A phenylalanine on a β-strand lay amid the modelled binding site on the target, a bacterial GIY-YIG domain-containing protein. The site also took in nearby glutamates, a pair of C-terminal isoleucines and the N-terminal loop. The binder was an antibody Fv. All structures and outcomes here were computed, and none was confirmed by experiment.

Target sequence: MFRHFYVYIIGNRNLTLYIGVTSNLVKRLFEHKNELVEGFSSKYKLHNLFYFEVFESVDEAIKREKQLKNWHREWKLNLIKKINPEFKDLYSEII

Starting Fv: VH: QVQLVQSGAEVKKPGASVKVSCKAFGYSFVVSLVHWVRQAPGQGLEWVGWIFPATGQANYAQKFQGRVTMTRDTSISTAYMELSRLRSDDTAVYYCARYLLRKTALDIWGQGTMVTVSS VL: DIQMTQSPSSVSASVGDRVTIACRASESVYDFLNWYQQRPGKAPQLLIYAASSLQSGVPSRFSGSGSGTDFTLTINSLQPEDFATYYCQQSYRSPYTFGGGTKLEIK

Predicted structure:
Amino acid sequence: MFRHFYVYIIGNRNLTLYIGVTSNLVKRLFEHKNELVEGFSSKYKLHNLFYFEVFESVDEAIKREKQLKNWHREWKLNLIKKINPEFKDLYSEII
Amino acid sequence: QVQLVQSGAEVKKPGASVKVSCKAFGYSFVVSLVHWVRQAPGQGLEWVGWIFPATGQANYAQKFQGRVTMTRDTSISTAYMELSRLRSDDTAVYYCARYLLRKTALDIWGQGTMVTVSS
Amino acid sequence: DIQMTQSPSSVSASVGDRVTIACRASESVYDFLNWYQQRPGKAPQLLIYAASSLQSGVPSRFSGSGSGTDFTLTINSLQPEDFATYYCQQSYRSPYTFGGGTKLEIK
């Protein structure tokens, strides 16, 4: 059982965004990159990690995920830009 | 080259505060936790806490709650640890270290900052 | 808090020997167990992560094993540069506690 939970934002080159929550960020991103997660992210080829947040409470992580899913697109883009203005794939920095 | 470079040694009186800096080079500072670990002379390693530079969120060992504050300045890729109300048993080398998420481990360490608390 | 107990606290060995260091957690940490080497006067360096994975640049004479509560660091064919103190650390949950250390002395 993991004690860290991650709320993450992935996207593609067109900046189509997907927000998810996981207890194992590296494994989940590997799954997205290999299109092993059915649905929206595989349909739009969302392979790049743009942003994430760390939690030690699953309830707080789920609450944040739902909050970010309800945000306007421009608010999500501005959040990403605070730490990743070039929208680089951050995956290489966490592996 | 990936490295963490810490501020110089400090000598303090009991009751004072100290703020140690830790500057990151060669990696994306904002996406890796920075952990702080201390080591009293002749003793083992003791975990103090971590900060997530992207958000500024921090987590502290209970022993240090209320006395430690971890902050960062992302514009200069620098983490800080401030310890207040110092006492003689806070004398230690204070290390910062990068926590790499894939490894779930502290894979890069700063050189350490000696903090001496003496009356 | 998860208590990490290392044994022995010190060991003397000769070059070429096989040395085994034990680390026990007070509750399961699964495979979230790391080993660090600290040479005198230096910062610690990562040796083993995730119980058994070798950090880049670490000689293959180092190996880690175990899961749950019982873990072992093994040094095969001890070399003079292995004279150091070794620490285990659990990275399962806060606080990320260290073992008390094992000082390896060369005879």

Binder residues carry the prefix H: (heavy chain) or L: (light chain) and are numbered sequentially along each chain. Target residues, such as that phenylalanine, Phe52, have no prefix. Each mutant was made from and compared with the parent, meaning the best design up to that point.

What the L:S94D mutant did to predicted binding, relative to the starting design, was reduce it. L:Ser94, in CDR-L3, had hydrogen-bonded to Glu56. The mutant could not be placed reliably on the target, but aspartate plausibly suited the spot poorly, replacing a small hydrogen-bond donor with a negative charge beside another carboxylate.

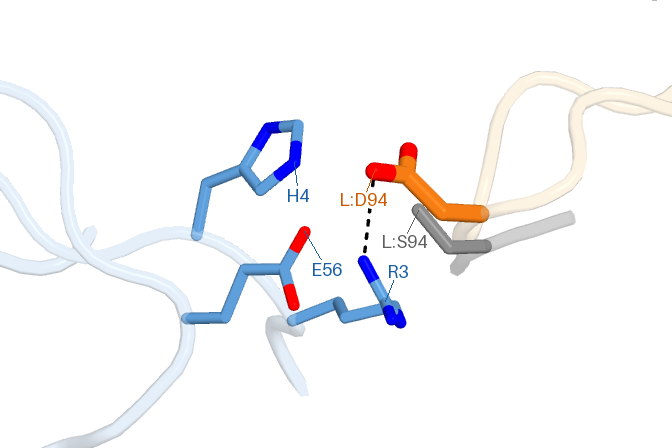
L:S94D is shown with Arg3, His4 and Glu56, with the old side chain gray, the new one orange and target residues blue. In every panel, a dashed line is a polar contact in that particular model; the discussion ignores those that don't recur across predictions.

Predicted binding, given H:R102N and L:Y92N together, dropped sharply. H:Arg102, in CDR-H3, had rested against Val26 and Ile95 and hydrogen-bonded to the backbones of Ile94 and Ile95, while L:Tyr92, in CDR-L3, lay against Met1 and Arg3. With no dependable structure for the mutant, the loss could not be assigned to either asparagine.

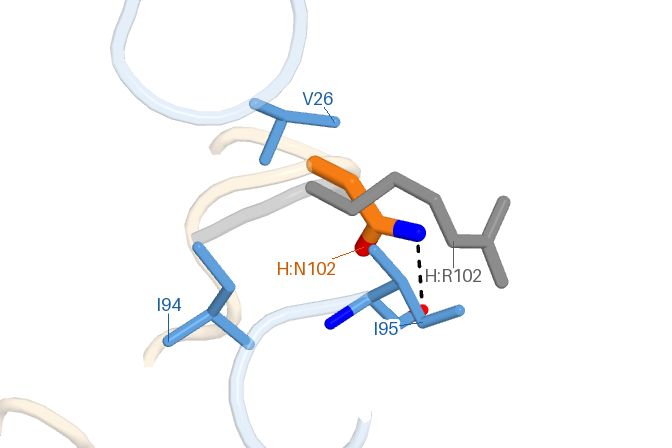
H:R102N is shown with Val26, Ile94 and Ile95.

L:Y92P was predicted to be affinity-enhancing. The tyrosine's packing against Met1 and Arg3 gave way to a proline that only grazed Phe2 and Arg3, so the contacts did not explain the gain. Proline restricts the backbone and may have favored a useful shape of CDR-L3. This mutant became the parent.

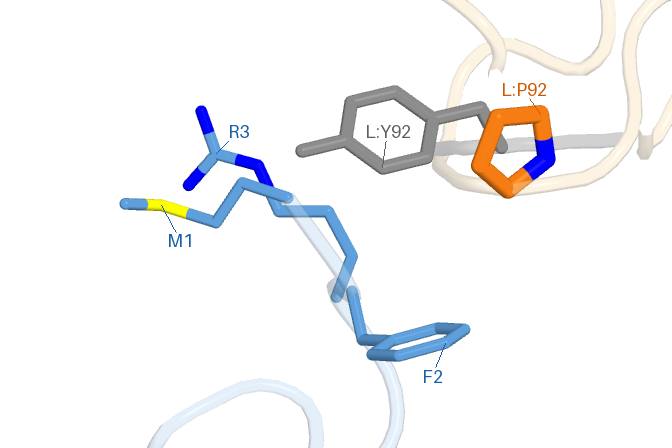
L:Y92P appears alongside Met1, Phe2 and Arg3.

What H:S28T did to computed binding was essentially nothing. H:Ser28, in CDR-H1, had packed against Glu93 and made a backbone hydrogen bond to it. Threonine kept both interactions and added a further hydrogen bond to Glu93, perhaps worth little because water competes for such polar groups. The parent kept its serine.

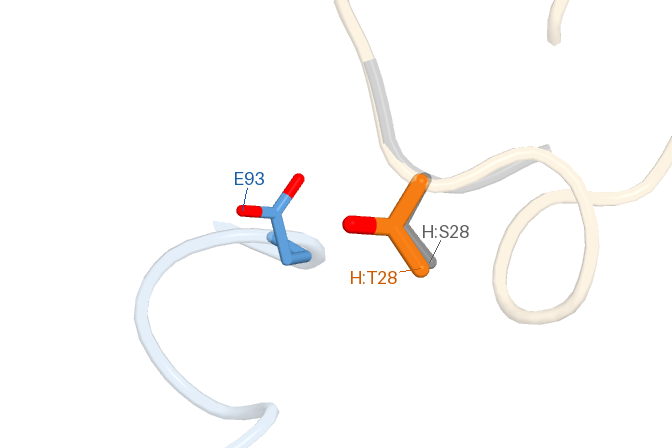
H:S28T is drawn next to Glu93.

With H:F52I and H:T55S, both in CDR-H2, modelled binding fell steeply. H:Phe52 had lain along the target strand at Phe52, Glu53 and Val54, whereas H:Thr55 only brushed Tyr51 and Glu53. Loss of the ring seemed the likelier cause, but the swaps were not separated and the mutant gave no trustworthy pose.

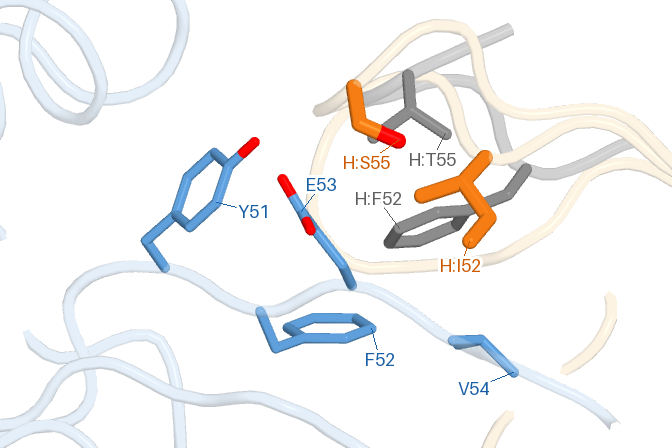
H:F52I and H:T55S are shown with Tyr51, Phe52, Glu53 and Val54.

The prediction for H:L33N was affinity-reducing. H:Leu33, in CDR-H1, had made only glancing contact with His4, and asparagine made equally faint contact with Val54. Elsewhere, L:Tyr30 gained packing against Met1. These contacts explained little, though a polar amide may have been costly to shield from water near the nonpolar Val54.

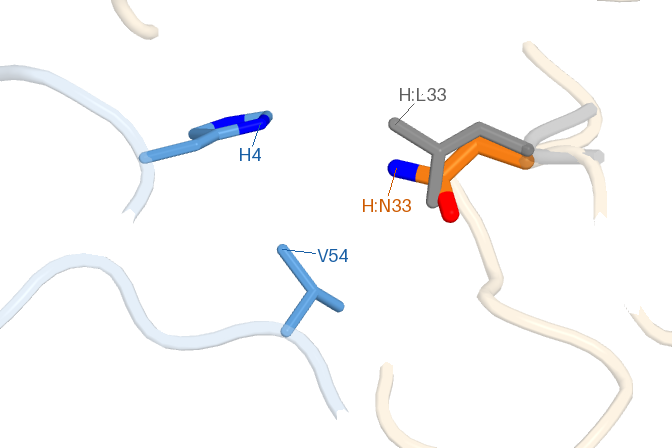
H:L33N appears with His4 and Val54.

What the pair H:F52V and L:Y96N did to expected binding was reduce it greatly. The swaps removed both the ring that covered the strand from Phe52 to Val54 and the CDR-L3 tyrosine that hydrogen-bonded to His4. The shorter replacements may have failed to reach those partners, but the modelled complex was too uncertain to show this or to divide the blame.

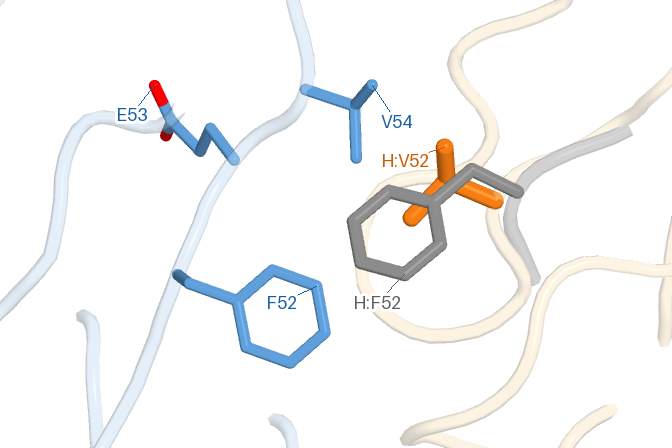
H:F52V is drawn with Phe52, Glu53 and Val54.

Predicted binding, given H:S28L and H:R102A, rose. Leucine kept the packing and backbone hydrogen bond that serine had made with Glu93. Alanine gave up the arginine's hydrogen bond to the Ile95 backbone, but still packed against that residue and retained the main-chain pairing with Ile94. Both positions therefore seemed to work partly through their backbones, although the contacts did not reveal why the pair helped or which swap mattered. Both were carried forward.

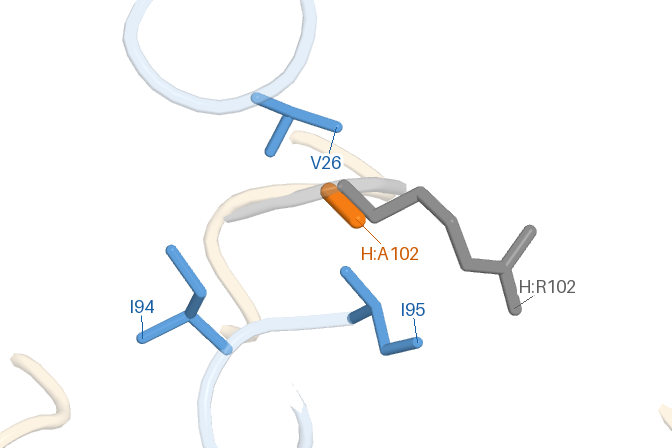
H:R102A is shown alongside Val26, Ile94 and Ile95.

L:S94L was computed to be affinity-reducing. In this parent, L:Ser94 only skimmed Arg3 and Glu56. Leucine packed against both and made a backbone hydrogen bond to Arg3, while H:Leu101 and H:Ala102 gained contact with Val26, and L:Arg93 with Met1. However, H:Trp50 lost its hydrogen bond to Glu56. A bulky nonpolar group may have disturbed the polar surroundings of that glutamate at a cost the extra packing could not repay.

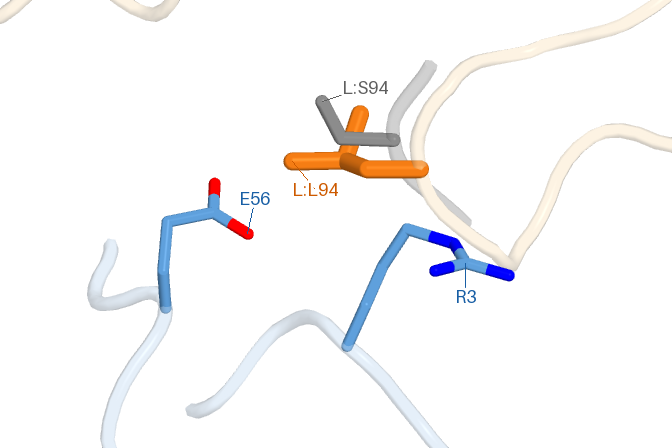
L:S94L appears beside Arg3 and Glu56.

What H:L33I and H:L101I together did to modelled binding was improve it. Where H:Leu33 had hardly reached His4, H:Ile33 packed against Val54. In CDR-H3, H:Ile101 kept the leucine's contacts with Tyr6, Phe52 and Ile94 but let go of Leu25. H:Thr55 also settled against Glu53, and H:Ala54 lost its packing with Ile83. The β-branched side chains may have fitted this nonpolar surface more closely, though neither swap was tested alone. The double mutant became the parent.

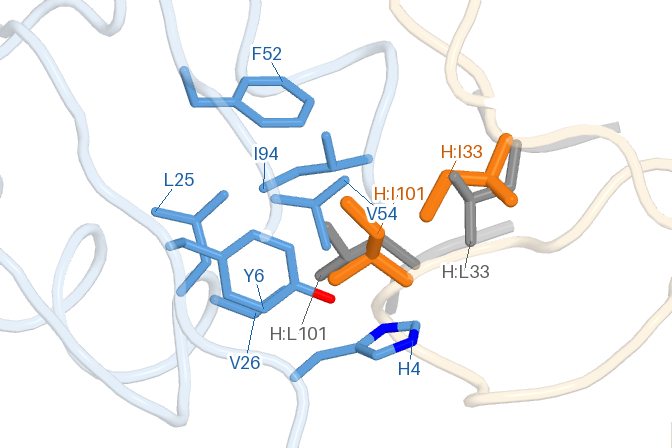
H:L101I and H:L33I are shown with His4, Tyr6, Leu25, Val26, Phe52, Val54 and Ile94.

Given H:F52Y, binding to the target was predicted to rise. The phenylalanine had packed against Phe52, Glu53 and Val54. Tyrosine no longer packed against Glu53, but it stayed on Phe52 and Val54 and added a hydrogen bond to the backbone of Phe52. Its hydroxyl probably satisfied a main-chain polar group on the strand while the ring preserved the nonpolar fit. The swap was carried forward.

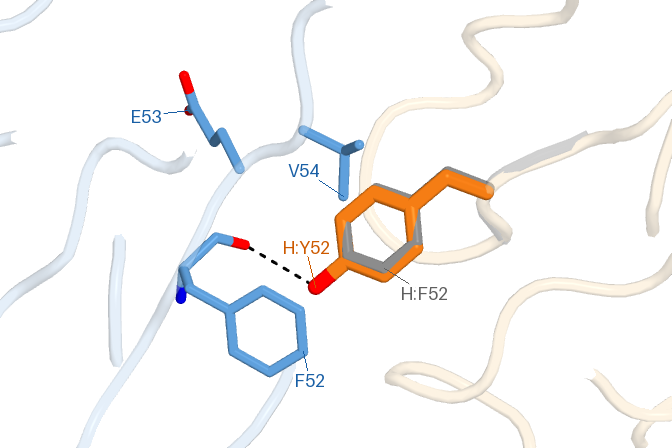
H:F52Y is drawn alongside Phe52, Glu53 and Val54.

The combination of H:V31G and L:R93S was predicted to be strongly affinity-reducing. H:Val31, in CDR-H1, had packed against Phe52 and Glu93, and glycine left only faint contact with those residues and Ile94. In CDR-L3, an arginine that scarcely met Met1 became a serine lying against Phe2. A gap or added flexibility at H:31 was a plausible cause, but the light-chain swap could not be ruled out.

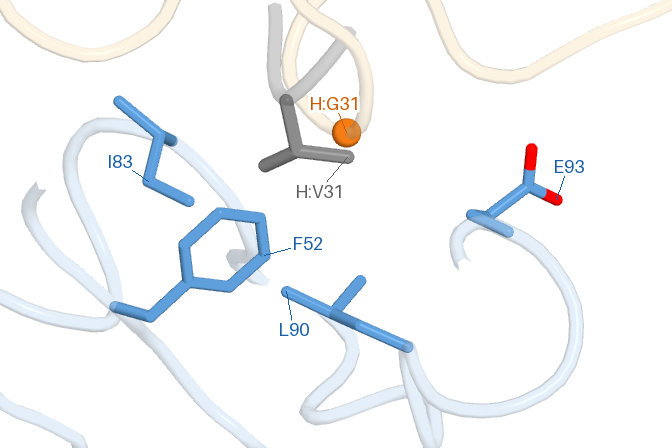
H:V31G is shown with Phe52, Ile83, Leu90 and Glu93.

What H:Y52D did to computed binding was cut it severely. The tyrosine's packing and its hydrogen bond to the Phe52 backbone vanished, leaving aspartate just within reach of Val54. Its CDR-H2 neighbours lost packing too: H:Trp50 with Val54, H:Thr55 with Glu53 and H:Asn59 with Glu56. New contacts of H:Val31 with Leu90 and L:Phe32 with Arg3 did not compensate. A short, charged side chain appeared to be a poor substitute for a ring on this partly nonpolar, partly acidic strand.

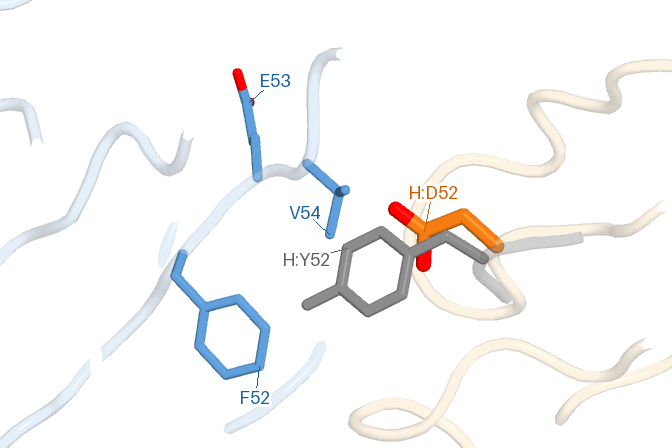
H:Y52D appears with Phe52, Glu53 and Val54.

Expected binding, given H:Y52N, dropped far below that of the parent. Like aspartate, asparagine lost the tyrosine's hold on Phe52 and merely brushed Val54. The same packing by H:Trp50, H:Thr55 and H:Asn59 disappeared, and H:Val31 again picked up Leu90. Because asparagine is neutral, the shared loss pointed to the missing ring more than to charge repulsion.

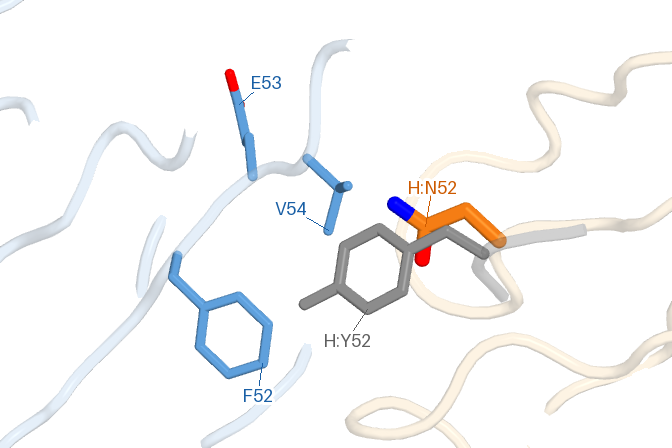
H:Y52N is shown beside Phe52, Glu53 and Val54.

The prediction for H:Y52L was strongly affinity-reducing. Leucine packed against Glu53 and Val54 but made neither the tyrosine's contact with Phe52 nor its hydrogen bond to that residue's backbone. Hydrophobicity alone was apparently insufficient, and the position seemed to need the reach and flat face of an aromatic ring, consistent with the earlier mutants carrying isoleucine or valine there.

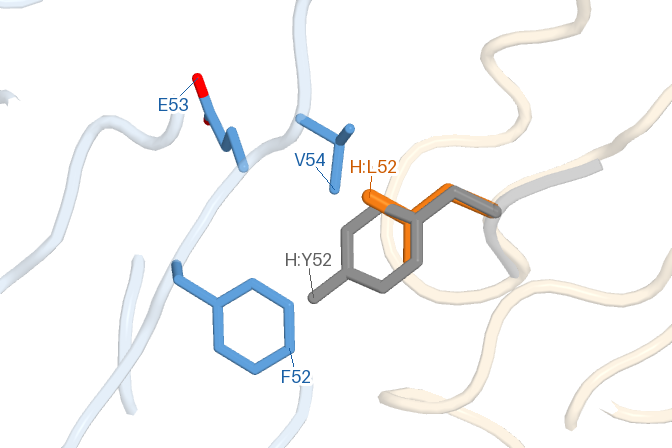
H:Y52L is drawn with Phe52, Glu53 and Val54.

What H:V31F and H:Y52T jointly did to predicted binding was lower it by a wide margin. Where valine had touched Phe52 and Glu93, H:Phe31 spread across Tyr51, Phe52, Ile83, Asn84 and Leu90. H:Thr52 kept only the packing with Val54, losing the tyrosine's contact and hydrogen bond with Phe52. The result matched those of the other mutants lacking a ring at H:52, so it left open whether the larger residue at H:31 was itself helpful or harmful.

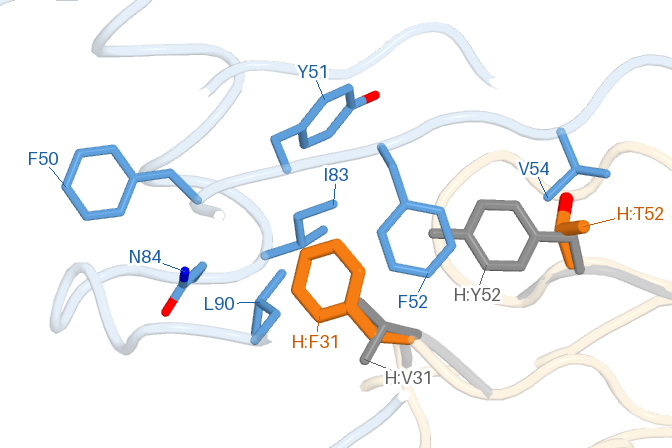
H:V31F and H:Y52T are shown with Phe50, Tyr51, Phe52, Val54, Ile83, Asn84 and Leu90.

The best design of the series carried H:S28L, H:L33I, H:F52Y, H:L101I, H:R102A and L:Y92P. Its predicted binding was far better than that of the starting Fv, and its interface was modelled with confidence.

Final Fv: VH: QVQLVQSGAEVKKPGASVKVSCKAFGYLFVVSIVHWVRQAPGQGLEWVGWIYPATGQANYAQKFQGRVTMTRDTSISTAYMELSRLRSDDTAVYYCARYLIAKTALDIWGQGTMVTVSS VL: DIQMTQSPSSVSASVGDRVTIACRASESVYDFLNWYQQRPGKAPQLLIYAASSLQSGVPSRFSGSGSGTDFTLTINSLQPEDFATYYCQQSPRSPYTFGGGTKLEIK

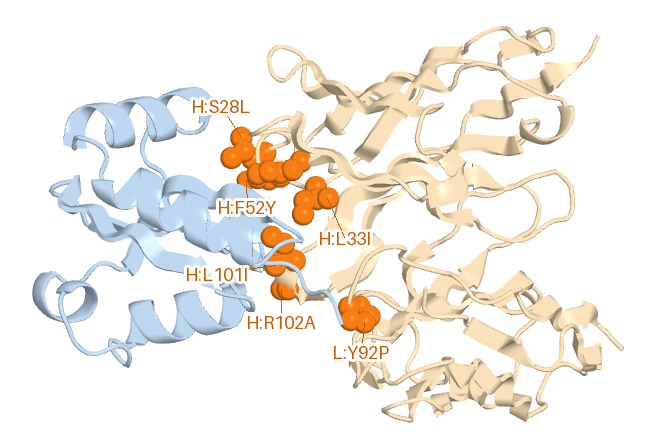
The whole final complex is shown with the target pale blue, the binder pale orange and the side chains that differ from the start as orange spheres.

Above all, the predictions favored an aromatic ring at H:52 lying against Phe52 and Val54, preferably a tyrosine that could also hydrogen-bond to the strand's backbone. Around it they favored branched nonpolar side chains: valine at H:31 against Phe52 and Glu93, isoleucine at H:33 against Val54, and isoleucine at H:101 against Tyr6, Phe52 and Ile94, although those particular choices rested on paired swaps. H:Val30 and H:Leu100, never varied, extended the nonpolar contact to Ile83 and the terminal isoleucines, respectively. H:28 and H:102 held Glu93 and Ile94 through backbone hydrogen bonds and accepted leucine and alanine together, while L:92 did better with proline than with tyrosine despite making less contact.

On the polar side of the site, the favored design met Glu56 with neutral hydrogen-bond donors at H:Trp50, H:Asn59 and L:Ser94, and His4 with L:Tyr96. The predictions argued against a non-aromatic residue at H:52, a polar amide at H:33, and an acidic or bulky nonpolar residue at L:94. Less certainly, since they appeared only in double mutants, glycine at H:31 and asparagine at H:102, L:92 or L:96 were also among the choices to avoid.